# Binder design against a DUF4364 domain-containing protein from the TACK group

Target sequence: MIKKRTYLDIIAEILSAASVNEGVKKTHIMYRVNLSYNQLHYYLNFLTELNLLETVELSKSKVYKITSKGKEFLKEYEKIGKILTKSST

Starting binder: DSDIIFALLDDLERRIRNLSIDEIERRFRKYFRIFNRYIDGNGFGGDDDDDDAVEELAKKLLKAIRKNGNPVDVVISFVRIMKFLLDKKQQQ

Computed backbone of the complex, before any changes:
């Protein structure tokens, strides 16, 4: 089964990956969401600019963490997903 | 201009429960077309296939509007998503 992800699906996967309390490193997002370096760079910059994602500087690393606005985005995304998948009866 | 399409989507969200299904579809198609142009200008993947995937999503949403149940709720959620993607924090 071959499915094409929309950009909304990719955004949701990134935000979900960054939903851990300590945040996640960029490489974790790349592997978990299966993105190229170019795609990862575009999405991370876009989501940070929209304040759906934020960077947190730790002493030896930089991690990405979902914001409260990003959690609201995920909530709306999940509502759409439920309705669209349930519409096939 | 992202501010203009944001305002149009906000107006649709506020009025949607008082609009006919035909009017909801008409406004959604119009605003979604403008929104897609904005998204393409932001270089999402710079690929050709993203337009097709977004168009398929729009077709699914329009079909859901025509089904009974929760057509308004799905459009409201999608409008809110579009507003999230237009709502940049202060630049620089």
């Amino acid at each position: 089964m071959i499915k094409k992800r929309t950009y909304l699906d990719i955004i949701a996967e990134i935000l979900s990956a960054a939903s851990v309390n300590e945040g996640v490193k960029k490489t974790h997002i790349m592997y978990r969401v299966n993105l190229s370096y170019n795609q990862l760079h575009y999405y991370l910059n876009f989501l940070t600019e929209l304040n759906l994602l934020e960077t947190v500087e730790l002493s030896k690393s930089k991690v990405y963490k979902i914001t409260s606005k990003g959690k609201e985005f995920l909530k709306e995304y999940e509502k759409i997903g439920k309705i669209l998948t349930k519409s096939s009866t | 201009d992202s501010d203009i399409i944001f305002a149009l989507l906000d107006d649709l969200e506020r009025r949607i429960r008082n609009l006919s299904i035909d009017e909801i579809e008409r406004r959604f198609r119009k605003y979604f077309r403008i929104f897609n142009r904005y998204i393409d200008g932001n270089g999402f993947g710079g690929d050709d296939d993203d337009d097709d995937a977004v168009e398929e999503l729009a077709k699914k949403l329009l079909k859901a509007i025509r089904k009974n149940g929760n057509p308004v709720d799905v459009v409201i959620s999608f409008v809110r998503i579009m507003k999230f993607l237009l709502d940049k924090k202060q630049q620089q």

All structures and binding outcomes here were computed, so each is a prediction rather than a measurement.

## 1. Positions 54 and 85

Swapping V to W at position 54 and L to F at position 85 was predicted to be neutral, and neither swap was kept. In helix 3, W54 added a hydrogen bond to target Y7. In helix 4, L85 had packed against target F73, while F85 also reached Y7, L8, I11, F46 and L50. Binder F44 lost target I11 and Y43, which may have offset those gains.

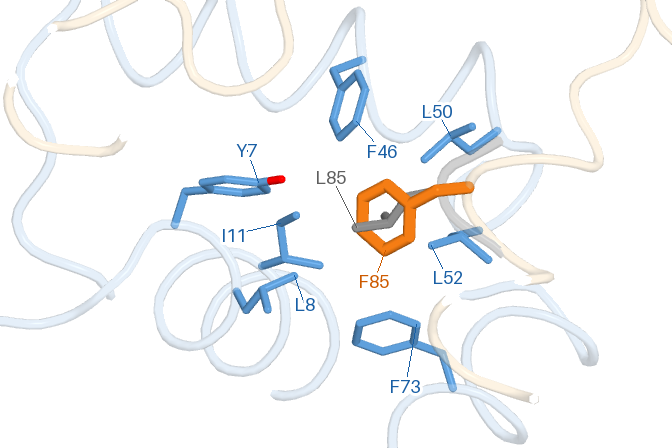
L to F at position 85 beside target Y7, F46 and F73, with the old side chain gray, the new one orange and target residues blue. The close-ups each come from a single predicted structure, whose polar contacts are dashed; only those that persist from model to model count as bonds in the text.

## 2. Positions 64 and 81

With A to F at position 64 and I to Y at position 81, the candidate was expected to be a far weaker binder. It could not be placed reliably on the target. A64, in helix 3, had only grazed target L84, but I81, in helix 4, had nestled among target L8, F73, E76, Y77 and I80. Tyrosine may have been too bulky there, though either swap could have been responsible.

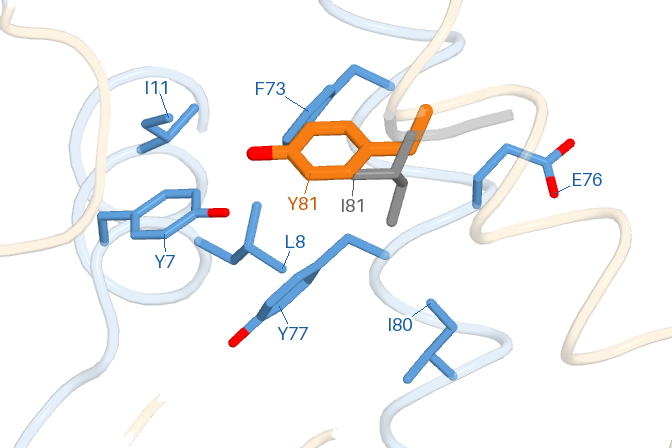
I to Y at position 81, laid onto the earlier pose, near target L8, F73, Y77 and I80.

## 3. Positions 44 and 78

The modelled interface held level after F to L at both positions 44 and 78, so the starting design stayed. Loop residue 44 traded target Y7 and I11 for Y42, keeping Y43 and F46. Residue 78, in helix 4, lost target L8 but kept I80. Neither ring seemed essential, perhaps because binder F35 and N36 now engaged target Y7.

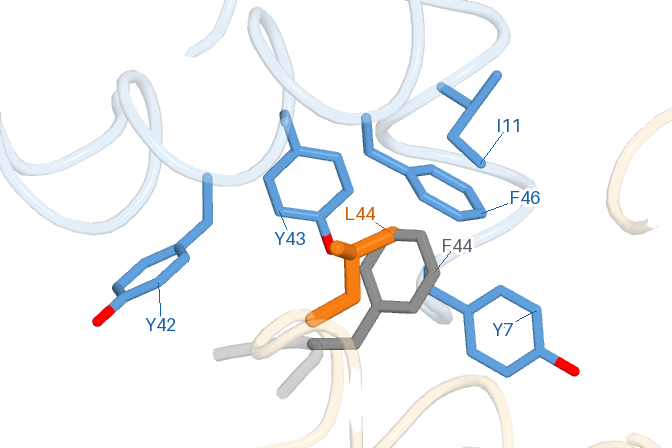
F to L at position 44, with target Y7, Y42, Y43 and F46.

## 4. Positions 35 and 85

F to P at position 35, paired with L to I at position 85, was predicted to be strongly deleterious. No dependable pose emerged. F35 had only brushed target Y7, but it lay in helix 2, which proline could have disrupted. Isoleucine's branching near the backbone might also have fitted poorly where L85 met target F73.

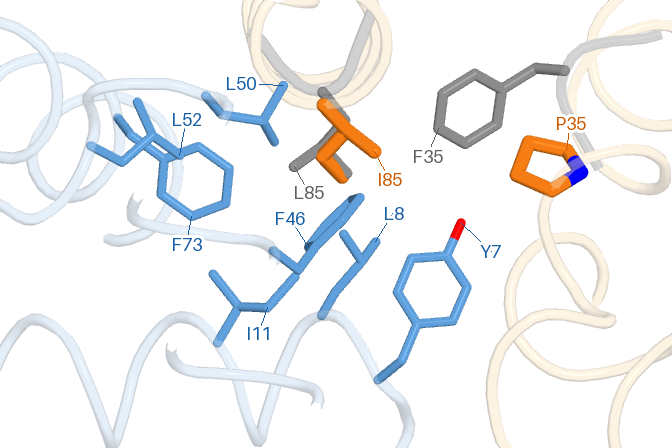
L to I at position 85 and F to P at position 35, with target Y7, F46 and F73.

## 5. Positions 50 and 81

This candidate carried D to W at position 50 and I to L at position 81. It was expected to bind about as well as the best design so far and was set aside. In helix 3, D50 had skimmed target K4, whereas W50 lay against target Y7. L81 kept target F73, E76 and Y77 but lost L8 and I80, so gains and losses may have balanced.

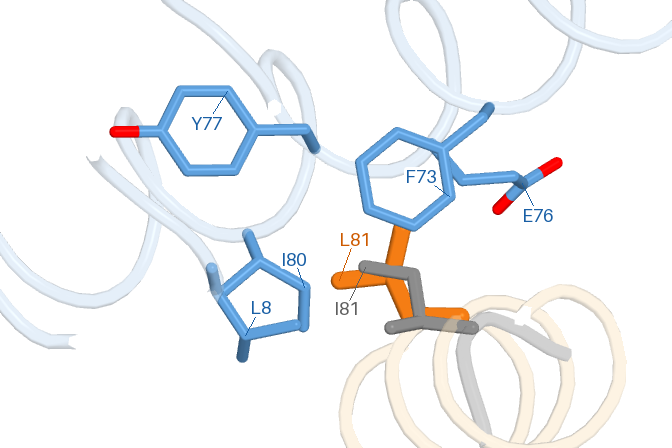
I to L at position 81, among target L8, F73, E76, Y77 and I80.

## 6. Positions 44 and 89

F to I at position 44 and K to P at position 89 improved the modelled interface, and this candidate became the best design so far. I44 gave up target I11 but added Y42 alongside Y7, Y43 and F46. In the C-terminal loop, K89 had made a backbone hydrogen bond with target E49; P89 instead rested on target L50. Binder N36 also gained a hydrogen bond to target Y7. A snugger nonpolar fit or a stiffer tail could have helped, but the swaps were not tested separately.

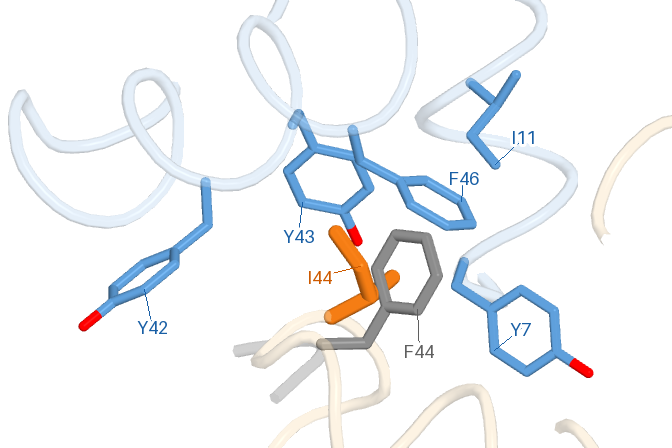
F to I at position 44, beside target Y7, Y42, Y43 and F46.

## 7. Positions 54 and 67

Changing V to H at position 54 and K to Y at position 67 was predicted to be neutral, and both were dropped. H54 preserved valine's packing with target T6 and Y7 and added a hydrogen bond to the Y7 backbone. In a loop, Y67 lost lysine's hydrogen bond to the backbone of target S87, possibly cancelling that gain.

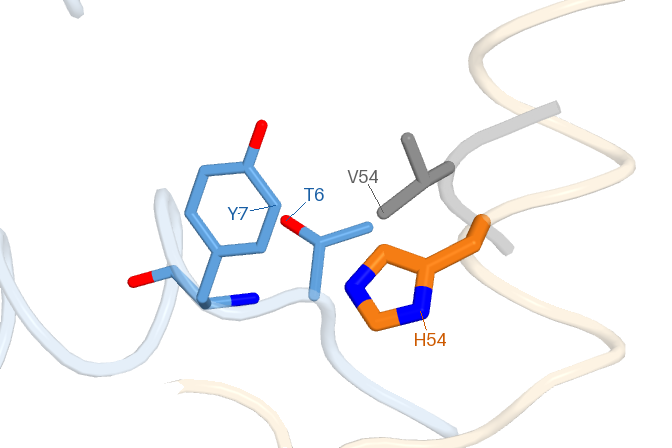
V to H at position 54, next to target T6 and Y7.

## 8. Positions 80 and 85

A far weaker binder was expected from R to H at position 80 with L to Y at position 85. The model found no convincing pose. R80, in helix 4, had formed a salt bridge with target E76, which mostly uncharged histidine would struggle to replace. L85 by then touched target I11, F46 and F73, a nonpolar patch likely to disfavor a buried hydroxyl.

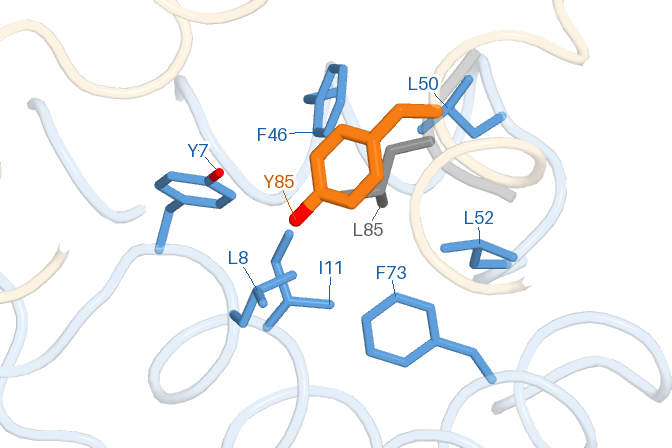
L to Y at position 85, with target I11, F46 and F73.

## 9. Positions 39 and 50

After I to D at position 39 and D to S at position 50, the modelled interface deteriorated sharply. I39, in helix 2, had packed against target Y7 and F46, whereas D39 scarcely reached Y7. Residue 50 shifted from target K4 to Y7. Binder F35, N36 and Y38 also lost contacts, suggesting that a charge facing those aromatic rings unsettled helix 2.

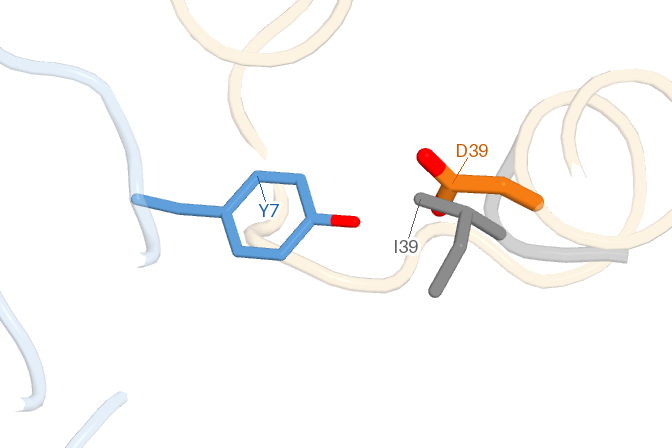
I to D at position 39 near target Y7, with the old binder laid onto the new pose.

## 10. Positions 53 and 84

The swaps A to N at position 53 and F to E at position 84 were together predicted to be deleterious. Residue 53, in helix 3, remained marginal near target R5. F84, in helix 4, had lain against target K69, E72 and F73. E84 kept only F73 and brought its negative charge close to E72, so repulsion and lost packing were plausible causes.

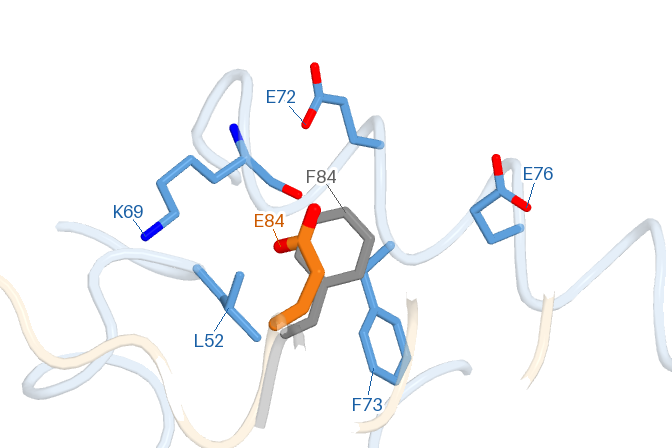
F to E at position 84, near target K69, E72 and F73.

## 11. Positions 50 and 53

D to E at position 50 and A to F at position 53 gave a candidate expected to be a weaker binder. E50 lost aspartate's contact with target K4. F53 packed against target T6 and Y7, but binder V54 lost both. The same loss had accompanied N53, hinting that residues larger than alanine displaced their neighbor.

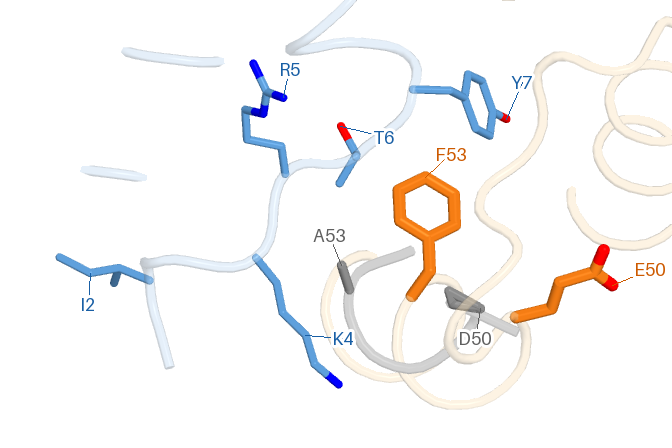
A to F at position 53 and D to E at position 50, with target K4, T6 and Y7.

## 12. Positions 45 and 85

The modelled interface deteriorated with G to A at position 45 and L to F at position 85. Loop residue A45 touched target Y7 more fully than glycine had, and F85 added target Y7 and L8 to leucine's contacts. However, binder Y38 and N42 lost target F46. As in candidate 1, phenylalanine's wider reach coincided with losses nearby, suggesting crowding, although the loop may also have needed glycine's flexibility.

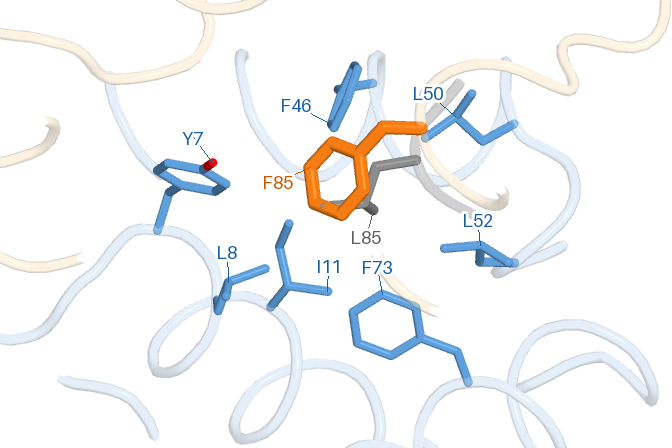
L to F at position 85, among target Y7, L8, I11, F46 and F73.

## 13. Positions 81 and 88

I to A at position 81, combined with K to R at position 88, was predicted to be beneficial, and both swaps were carried forward. A81 kept only target F73, shedding L8, E76 and Y77. In the C-terminal loop, R88 retained lysine's salt bridge to target E49 but lost L50. These contacts did not explain the gain. Alanine may have helped helix 4 form or settle, or arginine may have made a better salt bridge.

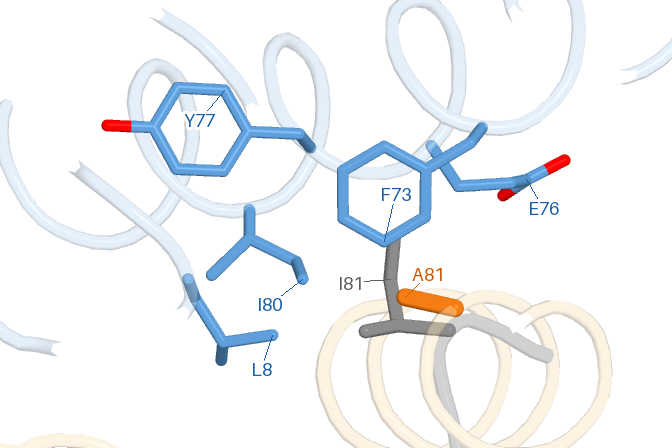
I to A at position 81, with target L8, F73, E76 and Y77.

## 14. Positions 61 and 74

With L to M at position 61 and V to L at position 74, the candidate was expected to be a stronger binder, and it became the best design so far. The partners of both residues were unchanged: target L84 for M61 in helix 3, and target I80, I83 and L84 for L74 in helix 4. The longer side chains may have filled this nonpolar surface better.

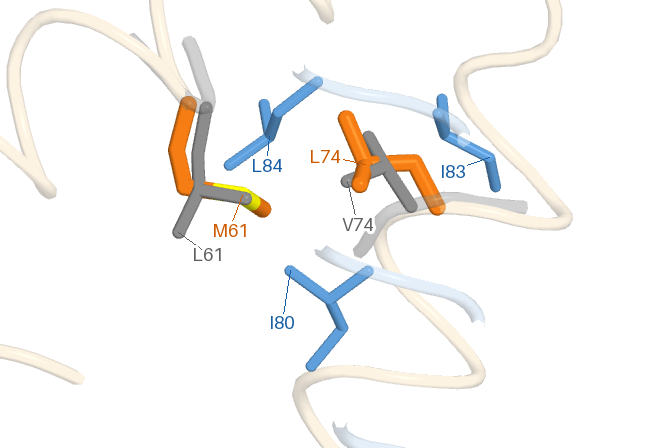
V to L at position 74 and L to M at position 61, against target I80, I83 and L84.

## 15. Positions 36 and 57

Swapping N to A at position 36 and L to R at position 57 was predicted to be highly deleterious. In helix 2, A36 lost asparagine's hydrogen bond and packing with target Y7. R57, in helix 3, still touched target T6, but binder D49 and D52 lost their salt bridges to target K4. The missing hydrogen bond, or an added positive charge near the target's basic N-terminus, could have been the cause.

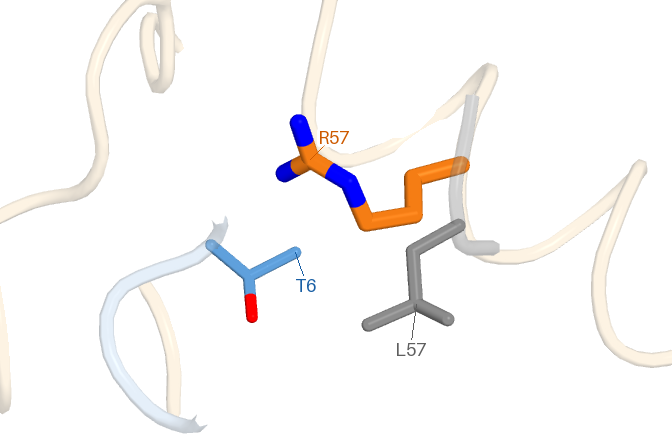
L to R at position 57 beside target T6, with the old binder laid onto the new pose.

## 16. Positions 60 and 70

K to Q at position 60 and N to D at position 70 left the modelled interface essentially unchanged, and neither was adopted. Residue 60, in helix 3, only grazed target L84 before and after, while loop residue 70 made no lasting contact. Both seemed too peripheral to matter much.

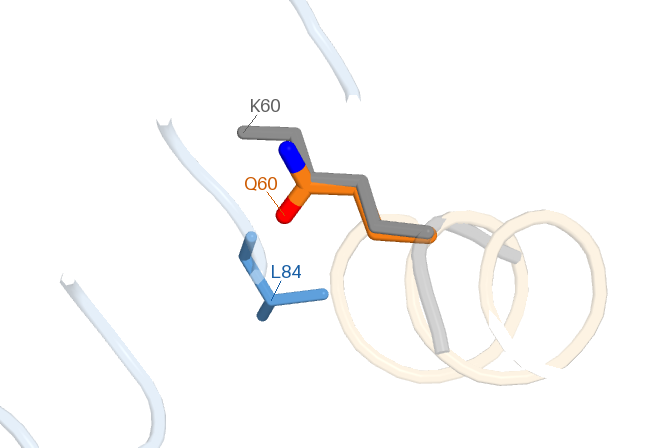
K to Q at position 60, near target L84.

## 17. Positions 77 and 84

The pairing of S to A at position 77 with F to I at position 84 was predicted to be neutral and was not retained. In helix 4, A77 exchanged serine's hydrogen bond to target E76 for packing against target K79. I84 kept target K69, E72 and F73 and added L52, suggesting that nonpolar bulk could serve here without a ring.

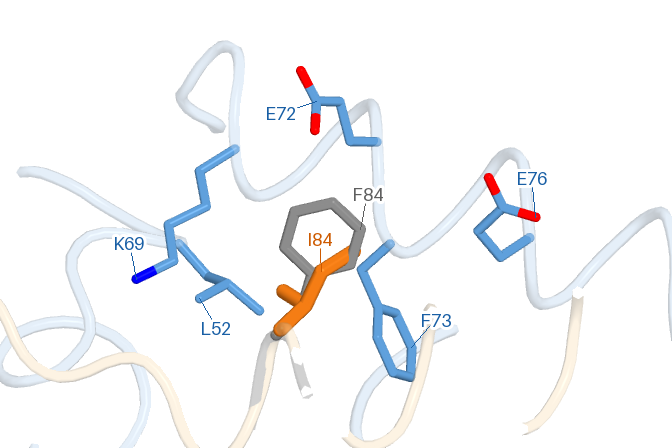
F to I at position 84, with target L52, K69, E72 and F73.

## 18. Positions 74 and 78

A weaker binder was expected after L to G at position 74 and F to W at position 78. G74 lost target L84 and barely reached I80 and I83; glycine also tends to destabilize helices. W78 kept target I80 but lost L8. That loss had been tolerated with L78, making glycine the likelier cause, though tryptophan's bulk could have contributed.

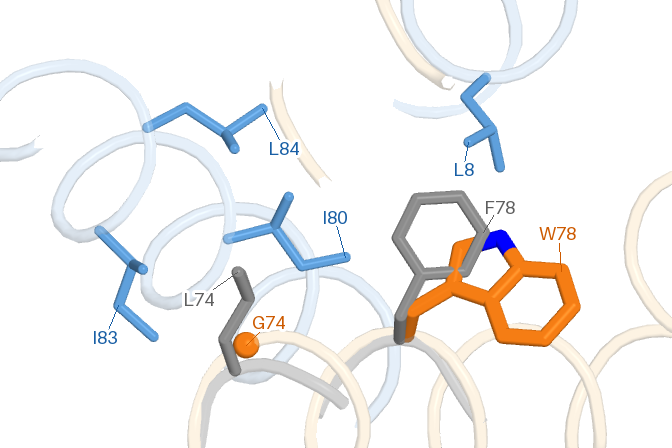
L to G at position 74 and F to W at position 78, with target L8, I80, I83 and L84.

## 19. Positions 49 and 78

D to E at position 49 and F to E at position 78 caused the modelled interface to deteriorate. Despite keeping its charge, E49 in binder helix 3 lost aspartate's salt bridge to target K4. E78 lost target L8 and set a carboxylate against nonpolar target I80. Either change could have been costly.

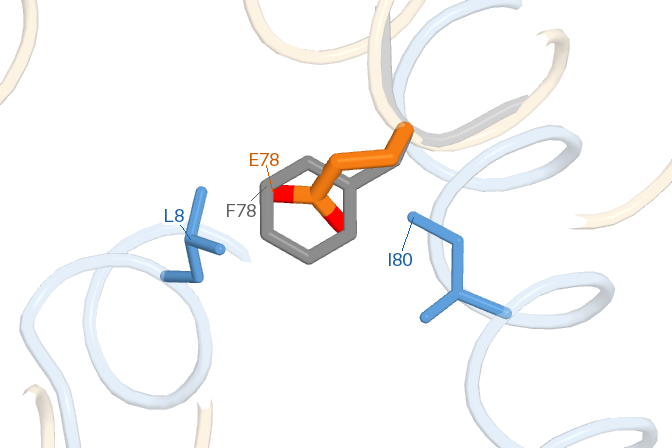
F to E at position 78, near target L8 and I80.

## What the predictions favored

Candidate 14 was the best overall, with a confidently modelled interface, and was expected to be a far stronger binder than the start. It carried F to I at position 44, L to M at 61, V to L at 74, I to A at 81, K to R at 88 and K to P at 89.

Final binder: DSDIIFALLDDLERRIRNLSIDEIERRFRKYFRIFNRYIDGNGIGGDDDDDDAVEELAKKMLKAIRKNGNPVDLVISFVRAMKFLLDRPQQQ

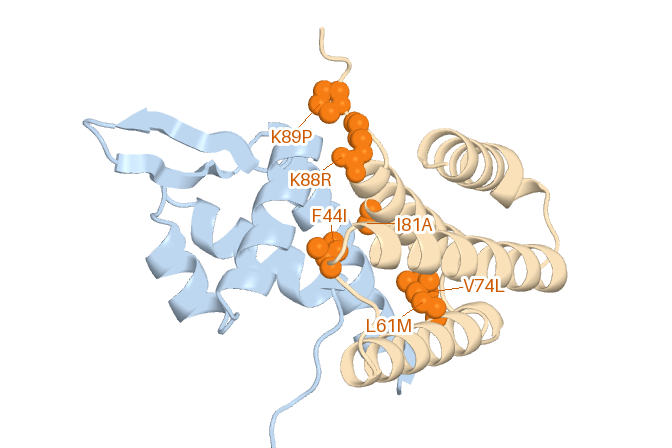
The final complex, with the target pale blue, the binder pale orange and side chains that differ from the start as orange spheres.

The predictions favored well-fitted nonpolar side chains over sheer bulk. Binder I39 and I44 covered the aromatic patch of target Y7, Y42, Y43 and F46, while L85 met target I11, F46 and F73. Binder M61, L74 and F78 covered the surface around target I80, I83 and L84. Small alanines suited binder positions 53 and 81, and position 84 accepted phenylalanine or isoleucine.

The favored designs also kept polar partners around this core. Binder N36 hydrogen-bonded to target Y7, and salt bridges joined binder D49 and D52 to target K4, R80 to target E76, D87 to target K69, and R88 to target E49.

Because swaps came in pairs, the warnings remained inferences. The predictions argued against acidic residues at binder positions 39, 78 and 84, tyrosine at 81 or 85, larger residues at 53, proline or glycine within the contacting helices, and giving up the polar contacts of N36, D49 or R80.